# Mutational analysis of a minibinder against a LuxR-family regulatory protein

The starting design is a 63-residue minibinder that lays two helices and the following loop against a LuxR-family regulatory protein from Sphingobacteriaceae.

Target: MENLTPSKLEEKLKSLRLSADDLPIPIIVHHVPDFSVVYMNKVGLDILGVDLTELQTIDPKEYVARYFNEEDDAESSAKIHRRVTDVASSPSSYFQQVKSKDGEWSLYASNTKVFLKDEQGNATHVITTASPLAPEHHITIKINRLMDDVRFLRKNAMVFGKLSVREVEVLKLMALGLSSLEIADKLFIAMATVDTHRRNIRQKLALKNNYDAVKFAHAFNLV

Starting design: SEEEKIDEFLRLAKEYHSILRERGDRERASEFLDEVEYFAENYVSDPGELLKRFKELIKKYRQ

Folding the sequences together gives this model.
């Protein structure tokens, strides 16, 4: 028997659509199990530079990878699912880095709550509002730096783990600005051995310059 | 200050990641970094609460 009554989701979305484009902030509705986009208001669509139909048809993993500063891997997917699951228990506020249509990243303060539940009381949809933070504000800069530092650490942990104990010692001294001669003197090894370590470190970590060495040393608590 | 608490959060995160990495527990080290990222995103607006909650999490990683 066909159901002729509009679904509760359709009724809630109809109500939302009446006023959502009058609000000056992005508003998004996601389906919980797969994080697919069910609805986004015009403000949000304009920021991303995309049509709602396109968002509704792309793979949720691709949506996340393209617009949120997340790697396309199982760990990033699990993190996003966890956030949605935690919101089902209580509304939450969090920060996200979002890529706009111009290719620029901006920090958003997001607030998410349950939008619809099934008959068993399980959240099936969540609704999010997102407010951009001014990029020049000192707190925006601090939060972006923290997030970038944490992601650098997470992204590079495996390759850093490939360094030997001696290579880690050499990397630390490289980051402190010591020459090969100074490093050799400090570690009581031949300068040719230091140069070999430096070459191996540069290859393993894909360093382009000494600034990259400093970045690794700070991220991995060597300095 | 609140900036100092954010800095302390990151310092503790790096310290405990190093401990887990040196023990050779790659899966636990990876899970720990996922927690660090989640905490940064969800609690950084209240650095005192961020640090308080993170210190409780760290207790689970001491042994």

Binder helix 1 runs from target K142 and L146 toward target H218 through N221. Helix 2 covers target L146, V150 and L153 and presents E37 and E41 to a basic patch formed by target K79, R83, R151 and R154. The loop rests against target strand residues Y94 and F95.

All structures and binding outcomes here are computational predictions, not measurements. Each variant is built on and compared with the parent, the best design at that point.

## 1. E41Q

Binder E41 forms salt bridges with target K79, R83 and R151 and a backbone hydrogen bond with target F95, although it lies near the target's acidic E70. The variant underperforms in silico. Q41 keeps only the packing on target M147, suggesting that attraction to the basic patch outweighs any repulsion from E70.

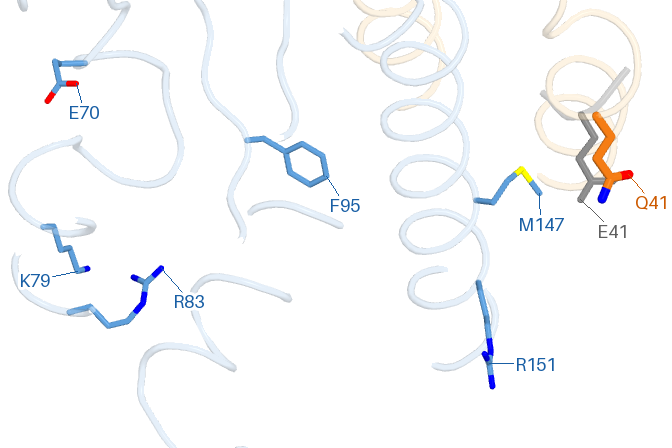
E41Q, with the old side chain in gray, the new one in orange and target residues, including E70, K79, R83 and R151, in blue. In every panel, a dashed line is a polar contact in that particular model; the description keeps to bonds found in a majority of the models.

## 2. E3W+D7E+E37R

In binder helix 1, E3 grazes target H138 and K142, and D7 pairs with K142. In helix 2, E37 forms salt bridges with target K79, R151 and R154. The calculation strongly disfavors the combination and cannot place it reliably. Arginine facing the basic patch is a plausible cause, though its effect is not isolated.

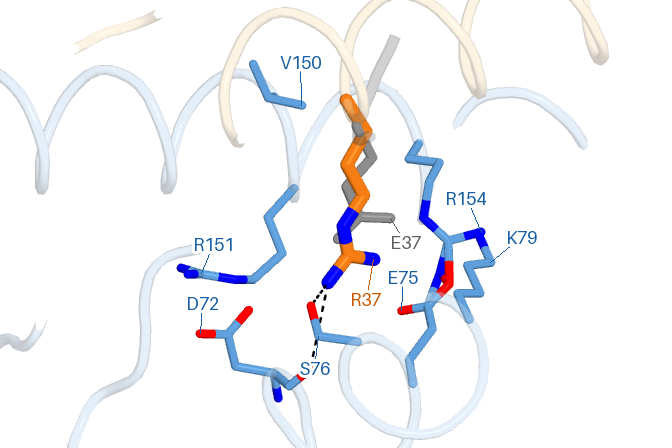
E37R with nearby target residues, including E75, K79, R151 and R154.

## 3. Y38I+N42A

Binder Y38, in helix 2, lies against target R82 and R83 and hydrogen-bonds to target D86, while loop residue N42 contacts target Y94. This variant is predicted to bind more weakly. Both smaller side chains only brush the target, and isoleucine has no hydroxyl to offer D86, so lost packing and hydrogen bonding probably contribute.

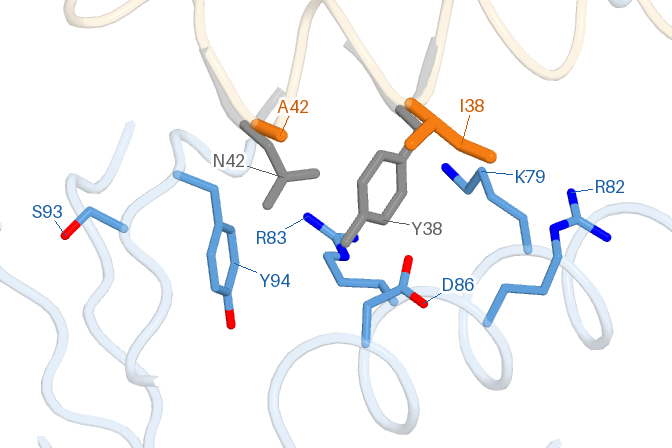
Y38I+N42A with target residues including R82, R83, D86 and Y94.

## 4. V36Y

V36, in binder helix 2, rests on target V150. Tyrosine here is inferior by the score. The ring also reaches target L146, but binder I6 loses its contact with that residue, and binder K14 loses target A219. The extra bulk may nudge helix 1 away from the surface.

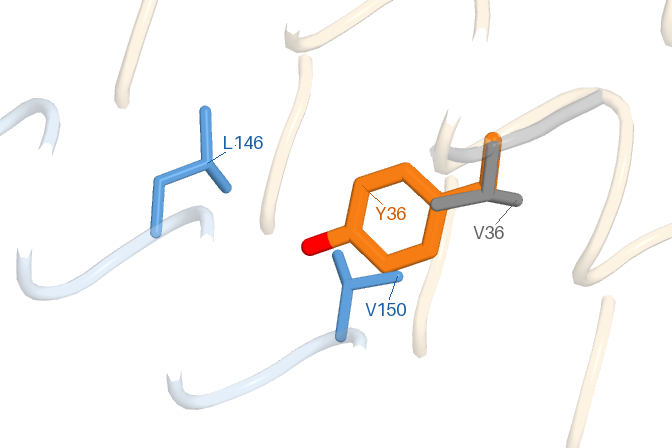
V36Y beside target L146 and V150.

## 5. L10V+H17I+L33W

Binder L10 and H17, in helix 1, contact target L146 and F220, respectively, and L33 in helix 2 lies against target L153 and R154. The mutations are predicted to impair binding severely. No dependable bound arrangement emerges. Tryptophan may crowd its site, and β-branched residues generally suit helices poorly, but these possibilities cannot be separated.

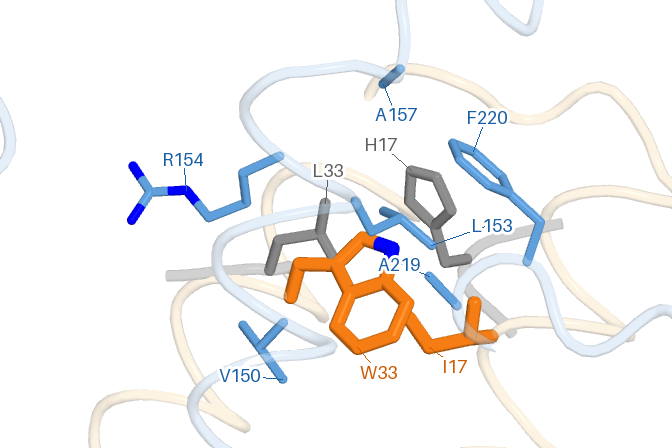
H17I and L33W with target residues including L153, R154 and F220.

## 6. K14F+N42V

K14, in binder helix 1, hydrogen-bonds to the backbone of target H218 and touches target A219 and N221. Binder N42 meets target Y94. The pair underperforms by a wide margin in silico, and its position on the target is uncertain. Neither new side chain can donate a hydrogen bond, which may matter particularly near H218.

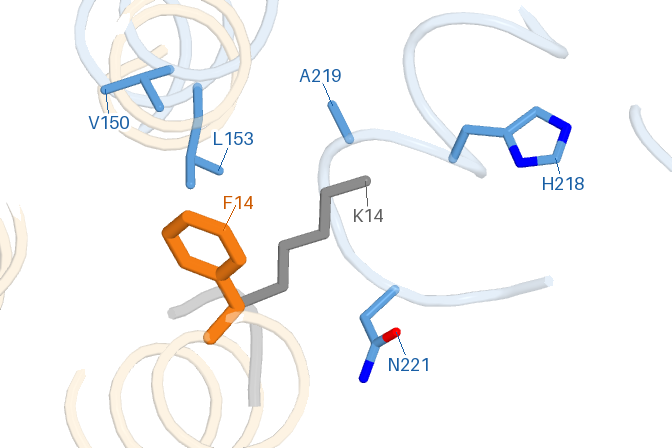
K14F, overlaid on the parent's pose, near target H218, A219 and N221.

## 7. E41K

This mutation reverses the charge of binder E41, the partner of target K79, R83 and R151. Predicted binding is much weaker, and the model finds no convincing complex. Alongside the milder loss with glutamine, this suggests an electrostatic preference: removing the negative charge is costly, and reversing it more so.

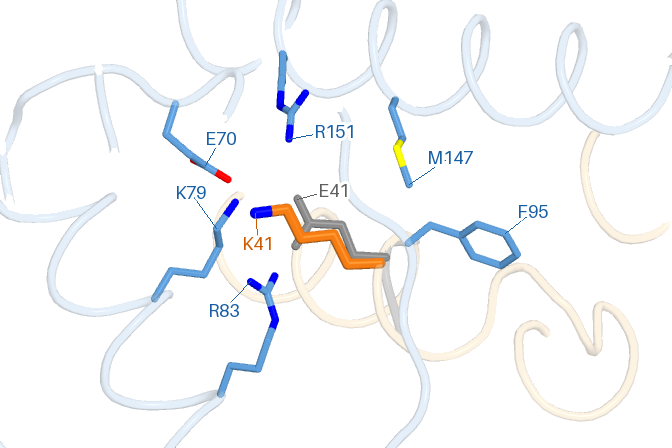
E41K, overlaid on the parent's pose, among target E70, K79, R83 and R151.

## 8. Y43H

Binder Y43 sits in the loop after helix 2 and makes no persistent contact with the target. Histidine is favored by the calculation, and the variant becomes the parent. H43 has no stable partner either, and binder Y38 loses its packing on target R83. The contacts do not explain the gain.

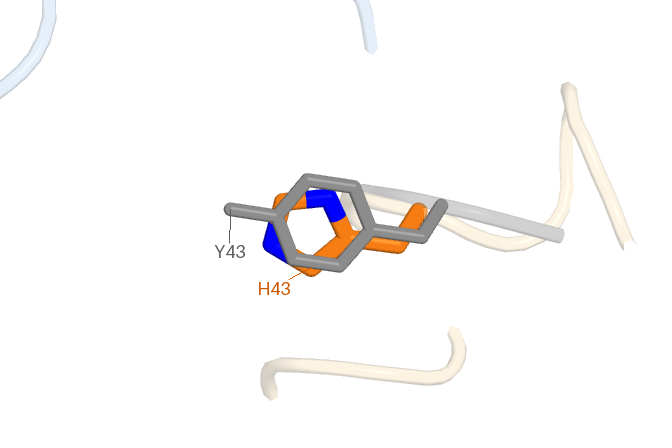
Y43H, with no target residue close enough to be drawn.

## 9. L10M+K14I

In the parent's helix 1, L10 contacts target L146 and D149, while K14 hydrogen-bonds to the backbone of target H218. The variant is far inferior by the score and cannot be positioned with confidence. Isoleucine cannot reproduce lysine's side-chain hydrogen bond, a possible cause, but as in variant 6 a second mutation clouds the attribution.

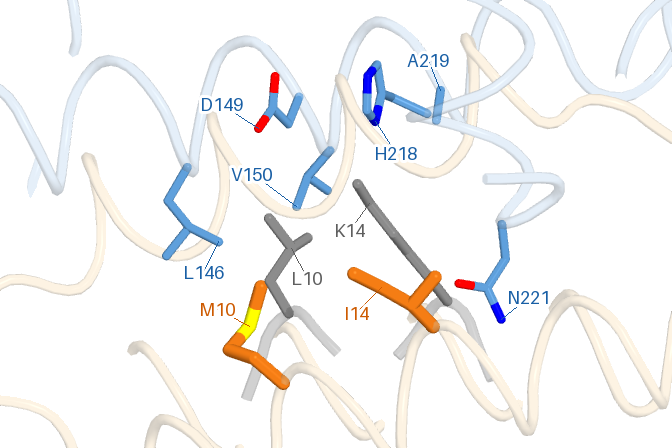
L10M+K14I, overlaid on the parent's pose, near target L146, D149, H218 and N221.

## 10. D34L+E41D+S45G

In binder helix 2, D34 pairs with target R154, and E41 with target K79, R83 and R151. Loop residue S45 touches target F95. The variant is predicted to bind more tightly, and all three mutations are carried forward.

L34 lies against target E75 and R154, perhaps suiting a site flanked by both charges better than an acid does. D41 gives up R83 but keeps its other salt bridges and its backbone bond to F95, while G45 has no lasting contact. Binder E37 and Y38 gain packing against the basic patch, and binder V44 loses target I143. Helix 2 may seat more closely, though no single mutation can be credited.

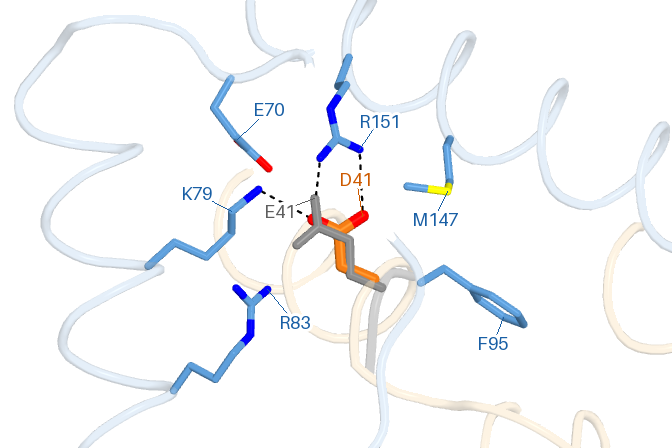
E41D with target residues including K79, R83, F95 and R151.

## 11. E15S+A40L+N42W

Binder E15 in helix 1 skims target N221, A40 in helix 2 contacts target L146, and N42 now hydrogen-bonds to target R83. This combination is heavily disfavored by the calculation. S15 remains peripheral, L40 adds target M147 and V150, and W42 spreads across target R83, D86 and S92 through Y94. However, the hydrogen bond disappears, and target R151 loses its salt bridge to binder D41 and its packing with binder E37. Added bulk appears to disturb more valuable polar interactions.

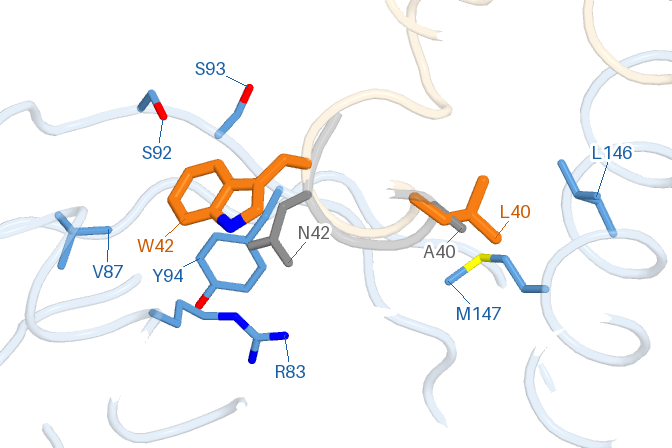
A40L and N42W with target residues including R83, Y94, L146 and M147.

## 12. V44L

In the binder loop, V44 lies along target S93, Y94 and F95. Leucine is predicted to impair binding greatly. It retains F95 but contacts target I143 and L146 in place of the other strand residues. Binder A40 no longer reaches L146, and binder E37 loses packing on target R151. The longer side chain probably shifts how helix 2 sits.

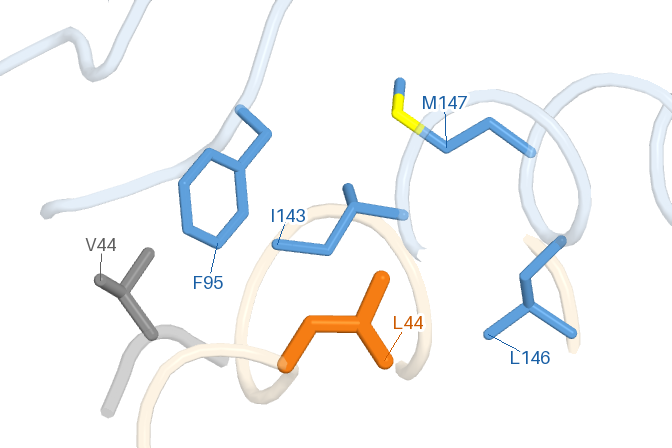
V44L, with the parent overlaid on the variant's pose, near target F95, I143, L146 and M147.

## 13. S18E+E22K

Both positions lie in binder helix 1, where S18 lightly touches target F220 and N221 and E22 has no consistent target partner. The variant outperforms the parent in silico and replaces it. E18 only grazes N221 and K22 stays unengaged, so the contacts offer no explanation. Opposite charges one turn apart might stabilize the helix.

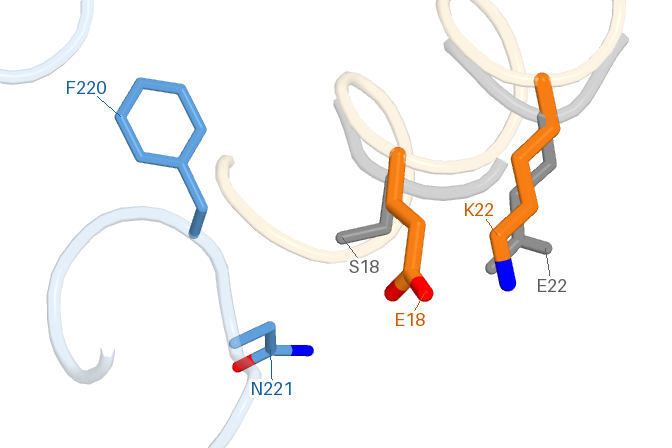
S18E+E22K with target F220 and N221.

## 14. F9Y

F9, in binder helix 1, leans on target L146. Adding the hydroxyl weakens predicted binding. Y9 keeps the same contact, leaving the cause unclear, although a polar group may be poorly accommodated in these hydrophobic surroundings.

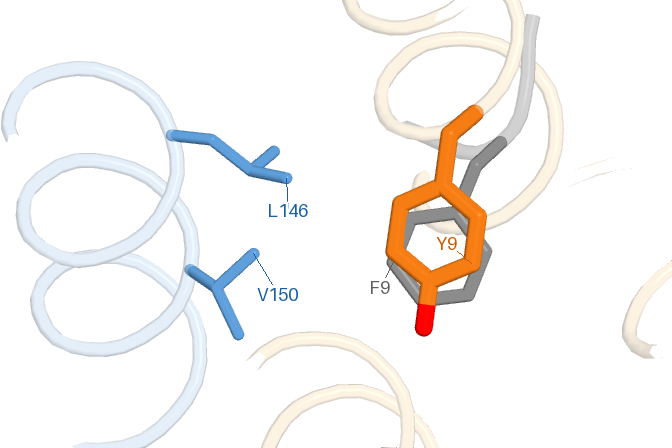
F9Y beside target L146 and V150.

## 15. L10S+E18Q+E37D

Binder L10 contacts target L146 and D149, E18 brushes target N221, and E37 pairs with target K79, R151 and R154. By the score, the variant is greatly inferior. Q18 gains hydrogen bonds to N221, but S10 scarcely reaches L146 and the shorter D37 loses R151. Reduced hydrophobic packing, the missing salt bridge or both probably outweigh the new bonds.

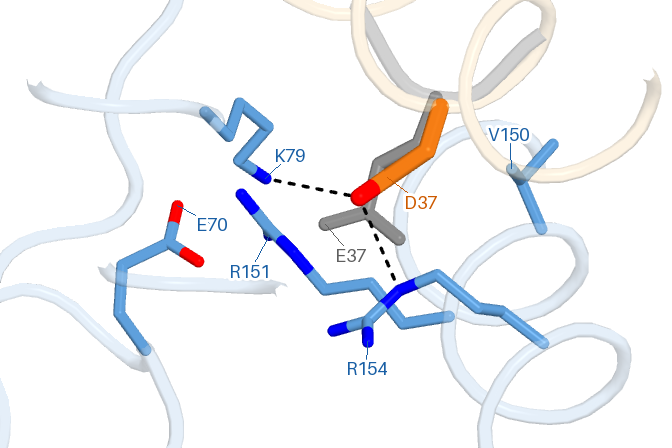
E37D with target E70, K79, V150, R151 and R154.

## 16. D7E+L34D+H43F

Binder D7 pairs with target K142, L34 lies against target E75, K79 and R154, and H43 just reaches target F95. The calculation disfavors this set. E7 preserves the salt bridge and F43 settles on F95, but D34 makes only glancing contact. Binder N42 loses its hydrogen bond to target R83, and binder E37 its packing on target R151. Any of these losses could contribute.

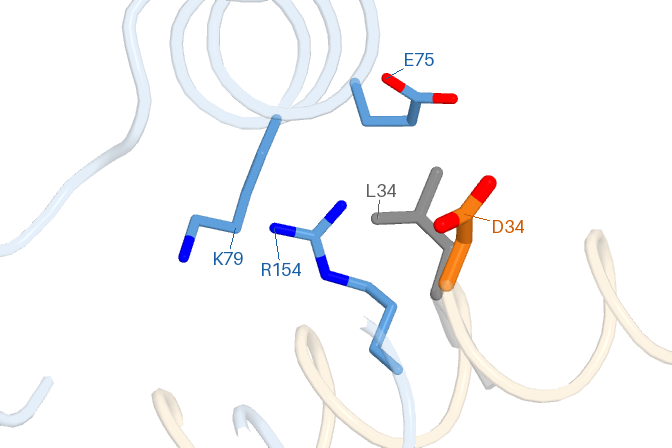
L34D beside target E75, K79 and R154.

## 17. H43V

Here binder H43, in marginal contact with target F95, is mutated alone. The variant underperforms in silico. V43 makes fuller contact with F95, but the hydrogen bond between binder N42 and target R83 again disappears. As with phenylalanine, hydrophobic contact here may pull the neighboring asparagine out of position.

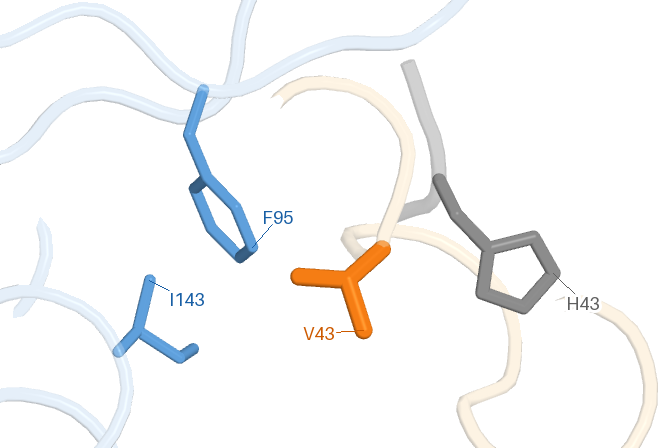
H43V near target F95 and I143.

## Final design and target preferences

The best design is variant 13, which carries S18E+E22K+D34L+E41D+Y43H+S45G relative to the start. It is predicted to bind much more tightly than the starting design, with a confidently modelled interface.

Final design: SEEEKIDEFLRLAKEYHEILRKRGDRERASEFLLEVEYFADNHVGDPGELLKRFKELIKKYRQ

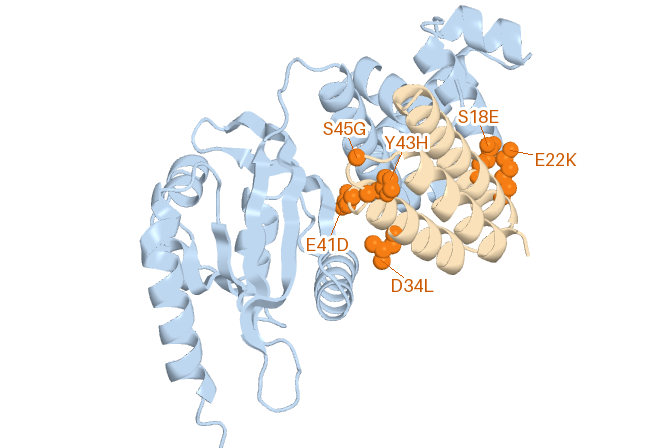
The final complex, with the target in pale blue, the binder in pale orange and side chains that differ from the start as orange spheres.

The predictions favor acidic residues at binder positions 37 and 41, facing target K79, R151 and R154. The evidence is clearest at 41, where glutamate and aspartate both serve but glutamine and lysine are disfavored. Support for glutamate at 37 comes only from combined mutations.

The favored designs cover target L146, V150 and L153 with binder I6, F9, L10, L33, V36 and A40, and place V44 on the target strand. Leucine appears to suit position 34. Around this hydrophobic surface they retain polar links: binder D7 to target K142, K14 to the target H218 backbone, E35 to target R82, Y38 to target D86 and N42 to target R83.

The calculations argue against extra bulk at binder positions 36 and 44, and possibly 40 and 42, against a hydroxyl on F9, and against tyrosine or valine in place of H43. Overall, they favor compact hydrophobic side chains and an intact polar network over added contact for its own sake.